Biochemist: The target is the CRISPR-associated endoribonuclease Cas2 from Negativicutes.

Target sequence: MRLILMFDLPTNTSTDKKNYNTFKKHIVNLGFCMLQYSIYTRIVKNNDDADKYIHRLKYNIPPKGSIRLLKITEKQYSNMLILQGNITYSEQLLENINQIIDL

Starting minibinder: SDEKIKQLTKIGEEGLEIAKKLKNSDGENRNEFFTAMQVVQTYNYKIEVLEEKGLKDPDVLKESRKIYKEYQKIALEQ

In silico complex, binder last:
Amino acid sequence: MRLILMFDLPTNTSTDKKNYNTFKKHIVNLGFCMLQYSIYTRIVKNNDDADKYIHRLKYNIPPKGSIRLLKITEKQYSNMLILQGNITYSEQLLENINQIIDL
Amino acid sequence: SDEKIKQLTKIGEEGLEIAKKLKNSDGENRNEFFTAMQVVQTYNYKIEVLEEKGLKDPDVLKESRKIYKEYQKIALEQ
Repeated sequence: MRLILMFDLPTNTSTDKKNYNTFKKHIVNLGFCMLQYSIYTRIVKNNDDADKYIHRLKYNIPPKGSIRLLKITEKQYSNMLILQGNITYSEQLLENINQIIDL
Repeated sequence: SDEKIKQLTKIGEEGLEIAKKLKNSDGENRNEFFTAMQVVQTYNYKIEVLEEKGLKDPDVLKESRKIYKEYQKIALEQ
């Protein structure tokens, strides 16, 4: 199971920038990994595990902007299409590591 | 199996080395940096699942924690 976290947060004022940076540090400390600008993912074991991270995310919600979370299967995530960009060595590594252990 | 764990560790190490090299990049190299970070995240998750299933090898676990510590430092710097 994969959590997809998507946000659009203001950075116009010094308070906005502080809230933005605090939120980013919080989600990184929770084990979210940047996929693209303002899109982060976390691997979770099951729905109970997902609920723990959802509760923890609520601790540092900034007061402005948009924050959305989507739960998808690992199969759905692995079928993500790369419509623009070259398949790099790191994409090959990611494919290889996903095949090594059927846990 | 020990072979699969060695393969995981090698890929985790390669992902971290690419991430370290590209952490200040832009353009297409920036996309490769993000993917390399996902390689390390996936490696760490798989080692954690194996640990829950009885993996006790102290050298494997120590290496994964070292790799994750460096990964986390890079992630917090972004």

Structural biologist: Every structure and outcome here is computed, and none comes from a binding measurement.

Biochemist: Are the binder swaps E52D and L76H, taken together, favourable or unfavourable for binding?

Structural biologist: Neither; the prediction is neutral. The shorter D52 keeps the salt bridge to target K45. H76, in the binder's third helix, still rests on target V28 and adds a hydrogen bond to target N29, but binder Q72 loses its bond to the V28 backbone. The starting design remains the template, the best so far.

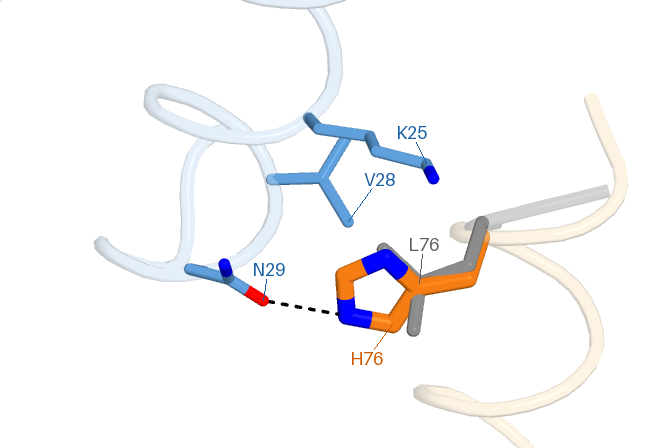
L76H beside target K25, V28 and N29, with the old side chain gray, the new one orange and target residues blue. Only one of the repeated predictions is pictured each time, with dashes for its possible hydrogen bonds; the text goes by what most predictions agree on, which may be fewer bonds.

Biochemist: Does the A36N, Q38L, E52L variant gain or lose affinity?

Structural biologist: It loses a great deal of predicted affinity. All these swaps sit in the second helix. N36 gains a hydrogen bond to target S90, but L38 trades one with target Y77 for nonpolar contact with C33, L35 and L94, and L52 cannot pair with target K45. Losing those polar partners may be the cost.

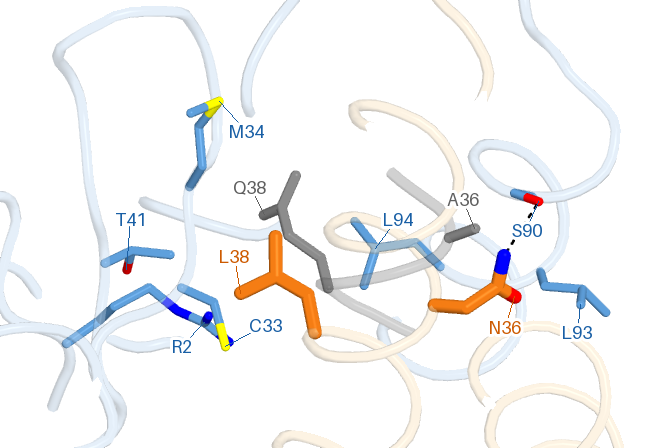
Q38L and A36N near target C33, M34, S90 and L94.

Biochemist: What do A36H and K53M do to target engagement?

Structural biologist: Probably weaken it. H36 presses on target S90, which alanine only grazed, while M53 gives up a faint contact with target L103. Binder T35 loses its hydrogen bond to target E91, so a larger residue at 36 may disturb its neighbours.

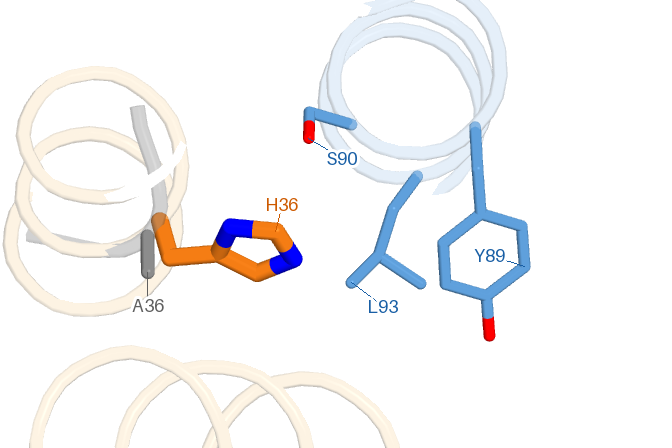
A36H beside target Y89, S90 and L93.

Biochemist: Is F34Y with Y71F favourable or unfavourable?

Structural biologist: Neither; it looks neutral in the model. Y34 lies against target M34, L35 and Q36 as phenylalanine did, and F71 keeps the contact with target C33. Neither the added hydroxyl nor the removed one seems to matter.

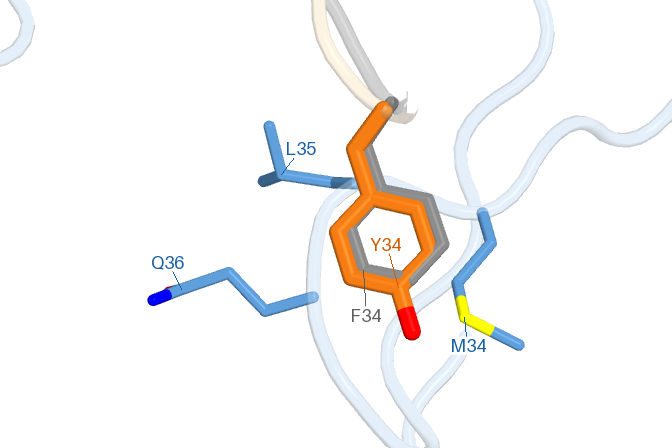
F34Y against target M34, L35 and Q36.

Biochemist: Does N31R with F34L gain or lose affinity?

Structural biologist: It gains predicted affinity, and both swaps enter the template. N31, early in the second helix, had no lasting contact. Arginine reaches a target loop, touching G85 and hydrogen-bonding to the backbone of Q84 and N86, and forms a salt bridge with target E91. Its long, positive side chain suits both backbone carbonyls and an acid. L34 retains only target M34, so arginine is the likelier contributor, though it is not tested alone.

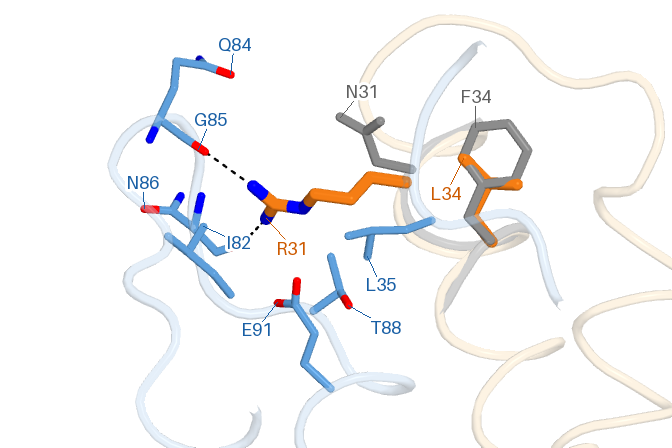
N31R and F34L near target L35, Q84, G85, N86 and E91.

Biochemist: How does engagement respond to R31H, Q72R and L76N?

Structural biologist: It probably weakens. Histidine, shorter and mostly uncharged, holds neither the target loop nor E91. R72 preserves the bond to the target's V28 backbone, but N76 only skims the surface where leucine covered target K25 and V28. Either loss could contribute.

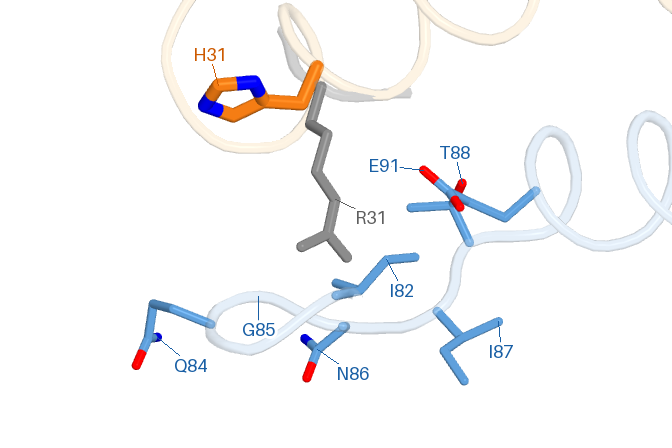
R31H near target Q84, G85, N86 and E91.

Biochemist: Are R31N, L34F and Q38H favourable or unfavourable?

Structural biologist: Strongly unfavourable, by prediction. F34 regains target L35 and Q36, and H38 exchanges target Y77 and L94 for contacts along the target's strands, including backbone bonds to C33 and M34. But N31 loses all of arginine's contacts, and the additions apparently cannot compensate.

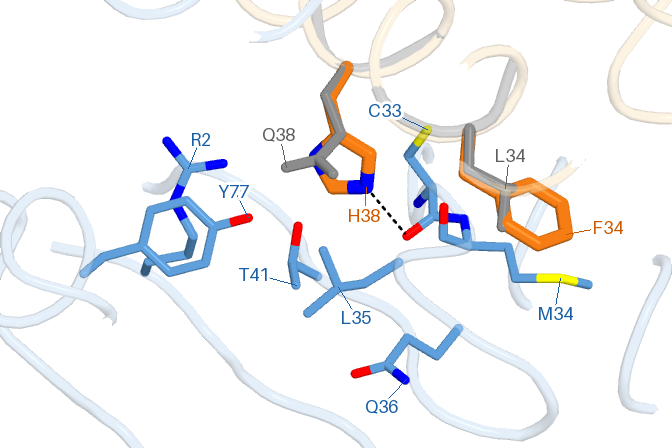
Q38H and L34F near target C33, M34, L35, Q36 and Y77.

Biochemist: Does E32D, K46R, V49N gain or lose affinity?

Structural biologist: Neither; expected affinity is unchanged, so the template stays. D32 still hydrogen-bonds to target S90 and swaps the Y89 backbone for T88. R46 bonds to the backbone of target I97 and I100, much as lysine did with I97 and I101. N49 leaves target L103, but binder K4 and L50 pick up that contact.

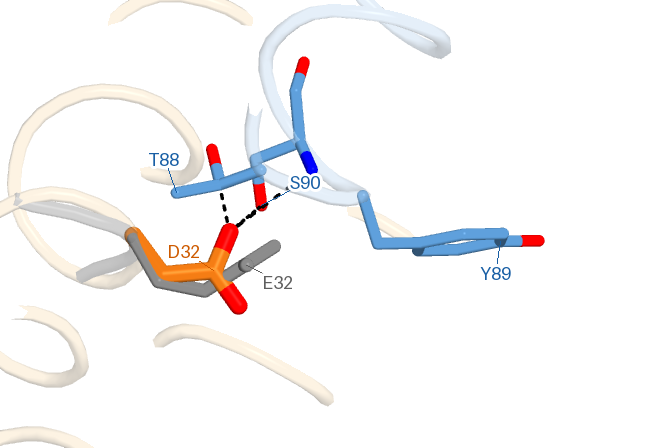
E32D beside target T88, Y89 and S90.

Biochemist: What is the consequence of I18D and K46L for engagement?

Structural biologist: Probably weaker engagement. In the first helix, I18 rested on target Y89, whereas the short, charged aspartate hardly reaches it. L46 touches target I97 and I101, but its side chain cannot hydrogen-bond to their backbone as lysine's does. Both swaps plausibly cost something.

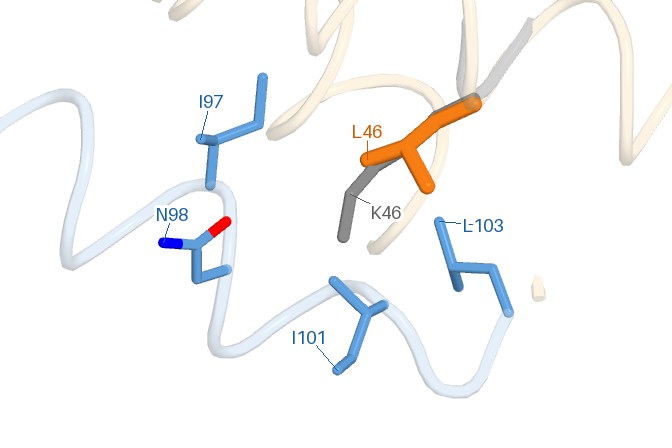
K46L near target I97, N98, I101 and L103.

Biochemist: Is K4E with Q41K favourable or unfavourable?

Structural biologist: It is predicted to be very unfavourable. E4 keeps target I101 but loses I100. Q41, midway along the second helix, touched target C33 and bonded to the backbone of G31 and T41; lysine meets target V28 instead. Binder R31, E32 and Q38 also lose hydrogen bonds, suggesting that a long, charged residue fits poorly here and shifts the binder.

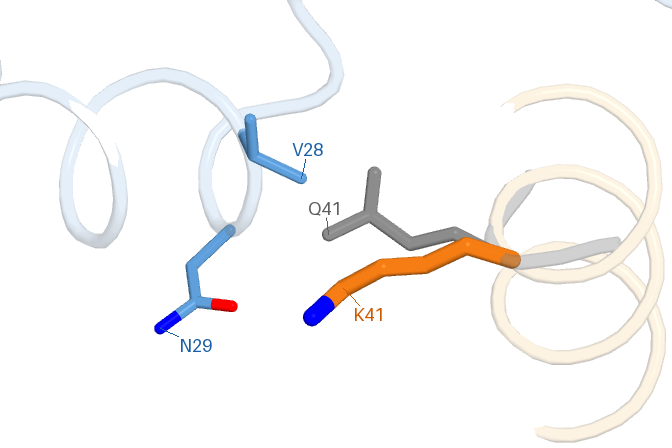
Q41K near target V28 and N29, with the old binder laid onto the new pose.

Biochemist: Does T42L, V49Y, L76Y gain or lose affinity?

Structural biologist: It loses affinity in the prediction. L42 keeps target I97, Y49 adds target I101 to L103, and Y76 trades target K25 for a hydrogen bond to N29. Elsewhere, binder K4, Q38 and Y45 lose some packing. The extra bulk may unsettle the fit, but the contacts offer no clear explanation.

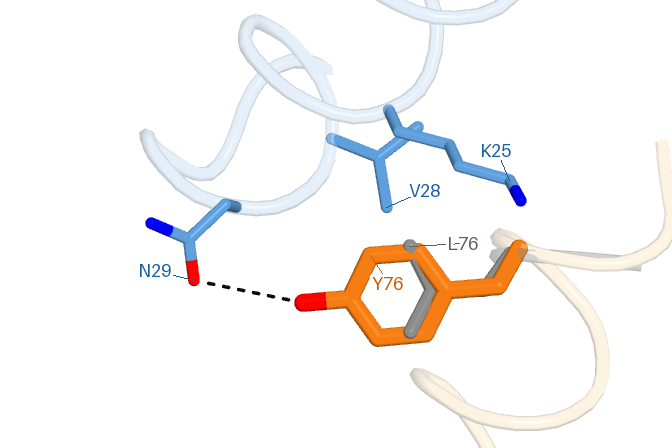
L76Y beside target K25, V28 and N29.

Biochemist: How do Q38M and Y43W affect engagement?

Structural biologist: They probably weaken it. Like leucine earlier, M38 lies against target C33, L35 and L94 without the hydrogen bond to Y77. W43 merely brushes target I97, as tyrosine did. This hints that position 38 needs more than nonpolar contact.

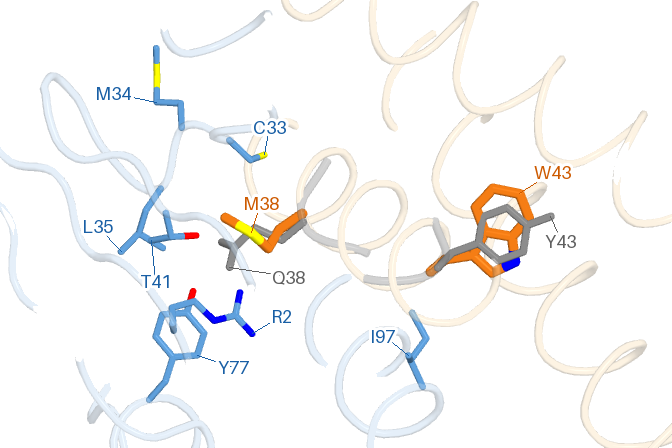
Q38M and Y43W near target C33, L35, Y77 and I97.

Biochemist: Are T35A, Q41N and E51K favourable or unfavourable?

Structural biologist: Favourable in the prediction, and all three join the template. A35 keeps target S90 and E91 but leaves L94. N41 retains target C33 without glutamine's backbone bonds, and position 51 stays off the interface. Binder Q38 moves from target Y77 to the backbone of C33 and M34, and binder Q7 meets target I100. Smaller side chains may let the helix settle better, but no single swap can be credited.

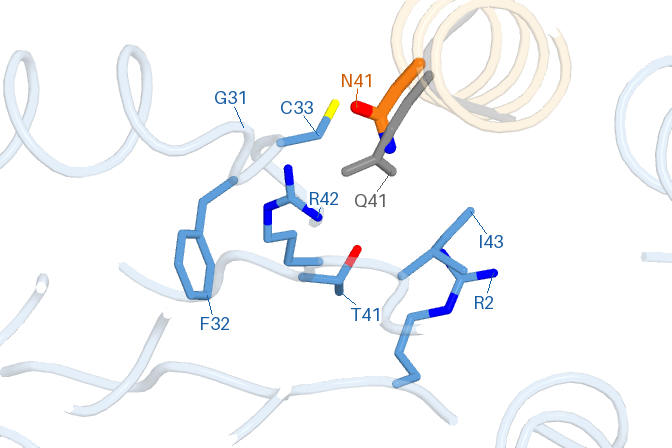
Q41N near target G31, C33 and T41.

Biochemist: Does I11F, E32D, Q72N gain or lose affinity?

Structural biologist: Neither; modelled affinity holds, and the template is kept. F11 covers the same target helix face as isoleucine: L93, N96, I97 and I100. D32 again bonds to target T88 and S90. N72 falls short of glutamine's hydrogen bonds to target V28 and N29, with no evident net cost.

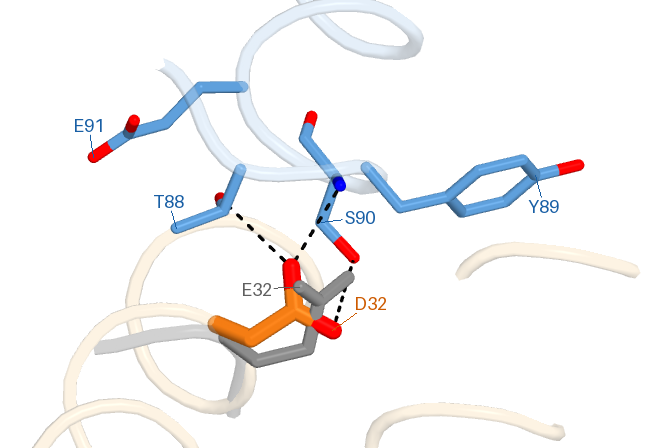
E32D near target T88, Y89, S90 and E91.

Biochemist: What do the binder swaps D26K and N29D do to engagement?

Structural biologist: Probably nothing. Position 26 is in a loop and 29 is near the start of the second helix, and neither holds a target contact before or after. The template is unchanged.

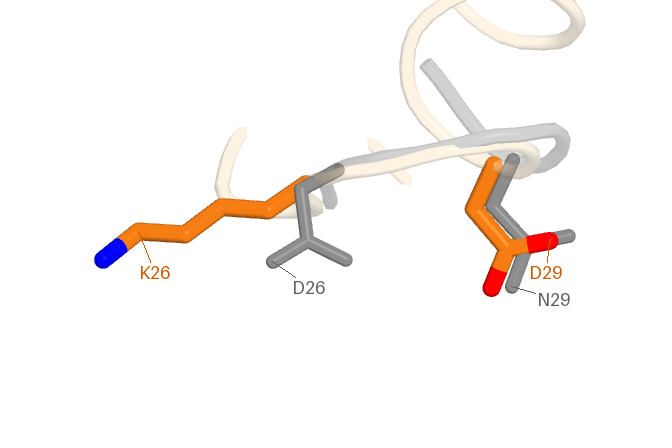
D26K and N29D, with no target residue close enough to be drawn.

Biochemist: Is L34F with Q38H favourable or unfavourable?

Structural biologist: Unfavourable, according to the model. F34 spreads from target M34 onto L35, Q36 and Y37. H38 keeps the backbone bond to target M34 and gains a bond to T41, but loses the one to C33. This pair now fares poorly even with binder R31 present. The added contacts don't explain that, though rigid rings may fit less comfortably than leucine and glutamine.

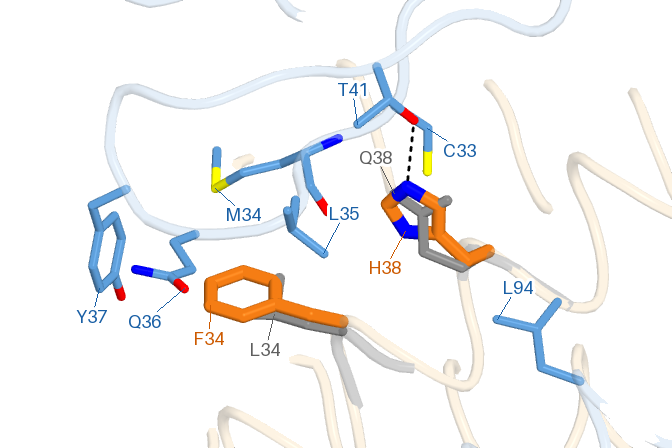
Q38H and L34F near target C33, M34, L35, Y37 and T41.

Biochemist: Does K4Y, R30Y, E32F gain or lose affinity?

Structural biologist: Predicted affinity drops sharply, and the binder cannot be placed reliably, so the new contacts are unknown. In the template, K4 touches target I101, R30 grazes target M34 and Y37, and E32 hydrogen-bonds to target Y89 and S90. Phenylalanine's side chain cannot make those bonds, which makes it a suspect.

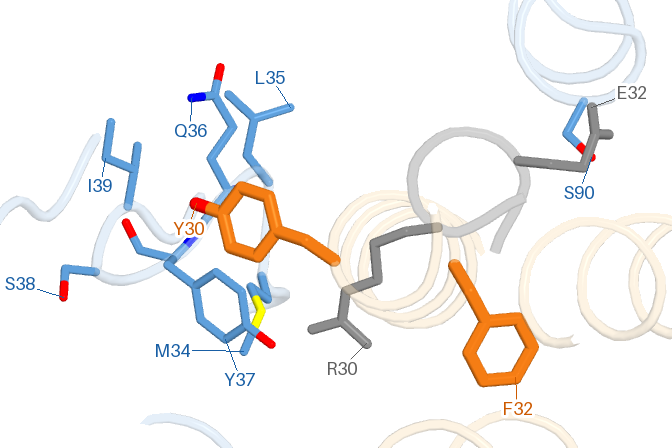
E32F and R30Y near target M34, Y37 and S90, with the variant laid onto the earlier design's pose.

Biochemist: What follows for engagement from I11Y, V39L and N41S?

Structural biologist: Probably no change, so the template stands. Y11 covers the same target residues as isoleucine, L39 adds target I97 to L93 and L94, and S41 keeps target C33. That target helix seems to accept larger side chains from 11 and 39 without rewarding them.

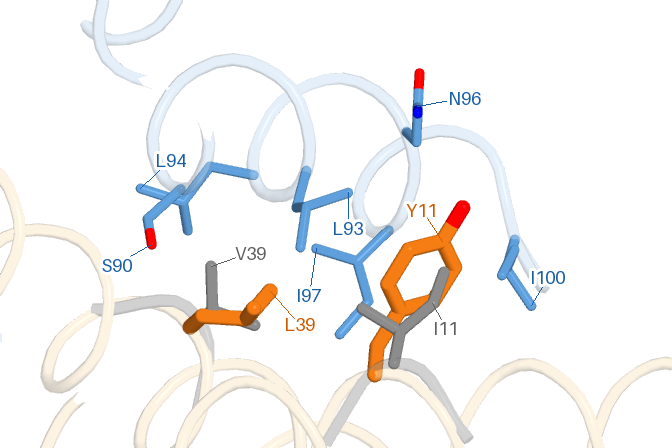
I11Y and V39L against target L93, L94, N96, I97 and I100.

Biochemist: Are R30G, E32N and L50P favourable or unfavourable?

Structural biologist: Strongly unfavourable, as computed. G30 loses a marginal contact and P50 leaves target I101. N32 touches target T88 and bonds to S90 through its own backbone, but lacks glutamate's other hydrogen bonds. Glycine and proline also tend to destabilise helices, and both land in the one that carries most of the interface.

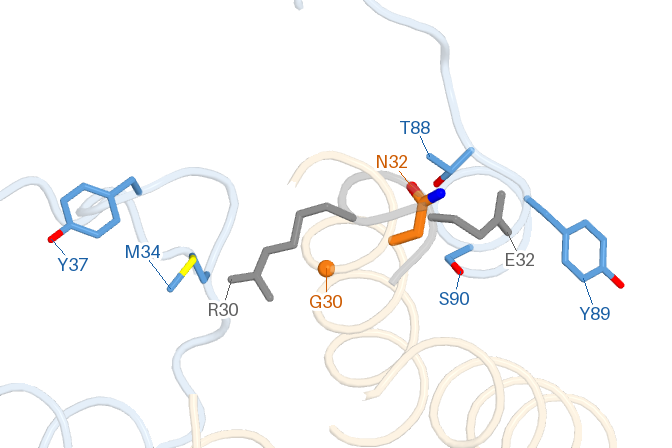
E32N and R30G near target M34, Y37, T88, Y89 and S90.

Biochemist: Which design comes out best overall?

Structural biologist: The template carrying N31R, F34L, T35A, Q41N and E51K. It is predicted to bind far better than the start, with a confidently modelled interface.

Its sequence: SDEKIKQLTKIGEEGLEIAKKLKNSDGENRREFLAAMQVVNTYNYKIEVLKEKGLKDPDVLKESRKIYKEYQKIALEQ

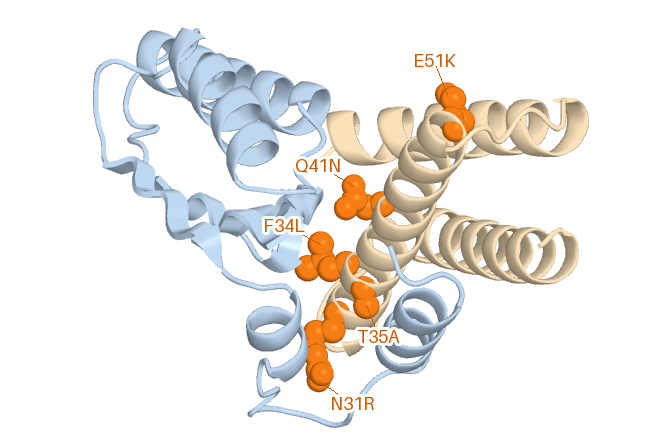
The whole final complex, target pale blue and binder pale orange, with side chains that differ from the start as orange spheres.

Biochemist: What does this target want from a binder?

Structural biologist: The predictions favour polar anchors around a nonpolar core. Binder 31 does best as arginine, reaching the target's Q84 to N86 loop and E91. Binder 32 suits either acid, bonding around target S90. Glutamine is preferred at 38, beside target C33 and M34, and lysine or arginine at 46, bonding to the backbone around target I97. An acid at 52 pairs with target K45.

Between these, binder L8, I11, I18 and V39 cover the target helix from Y89 to I100, with room for an aromatic at 11. V49 and L50 meet the target's tail, Y45 meets target I43, and Y71 and L76 meet target C33 and V28. The best design has leucine at 34, alanine at 35 and asparagine at 41, where serine also appears tolerated.

Since the swaps come in groups, the warnings are inferences: avoid shortening 31, removing the acid at 32, replacing glutamine at 38, enlarging 36, putting aspartate at 18, lysine at 41 or leucine at 46, and adding glycine or proline to the second helix. Extra contacts from bulkier side chains do not by themselves improve predicted binding.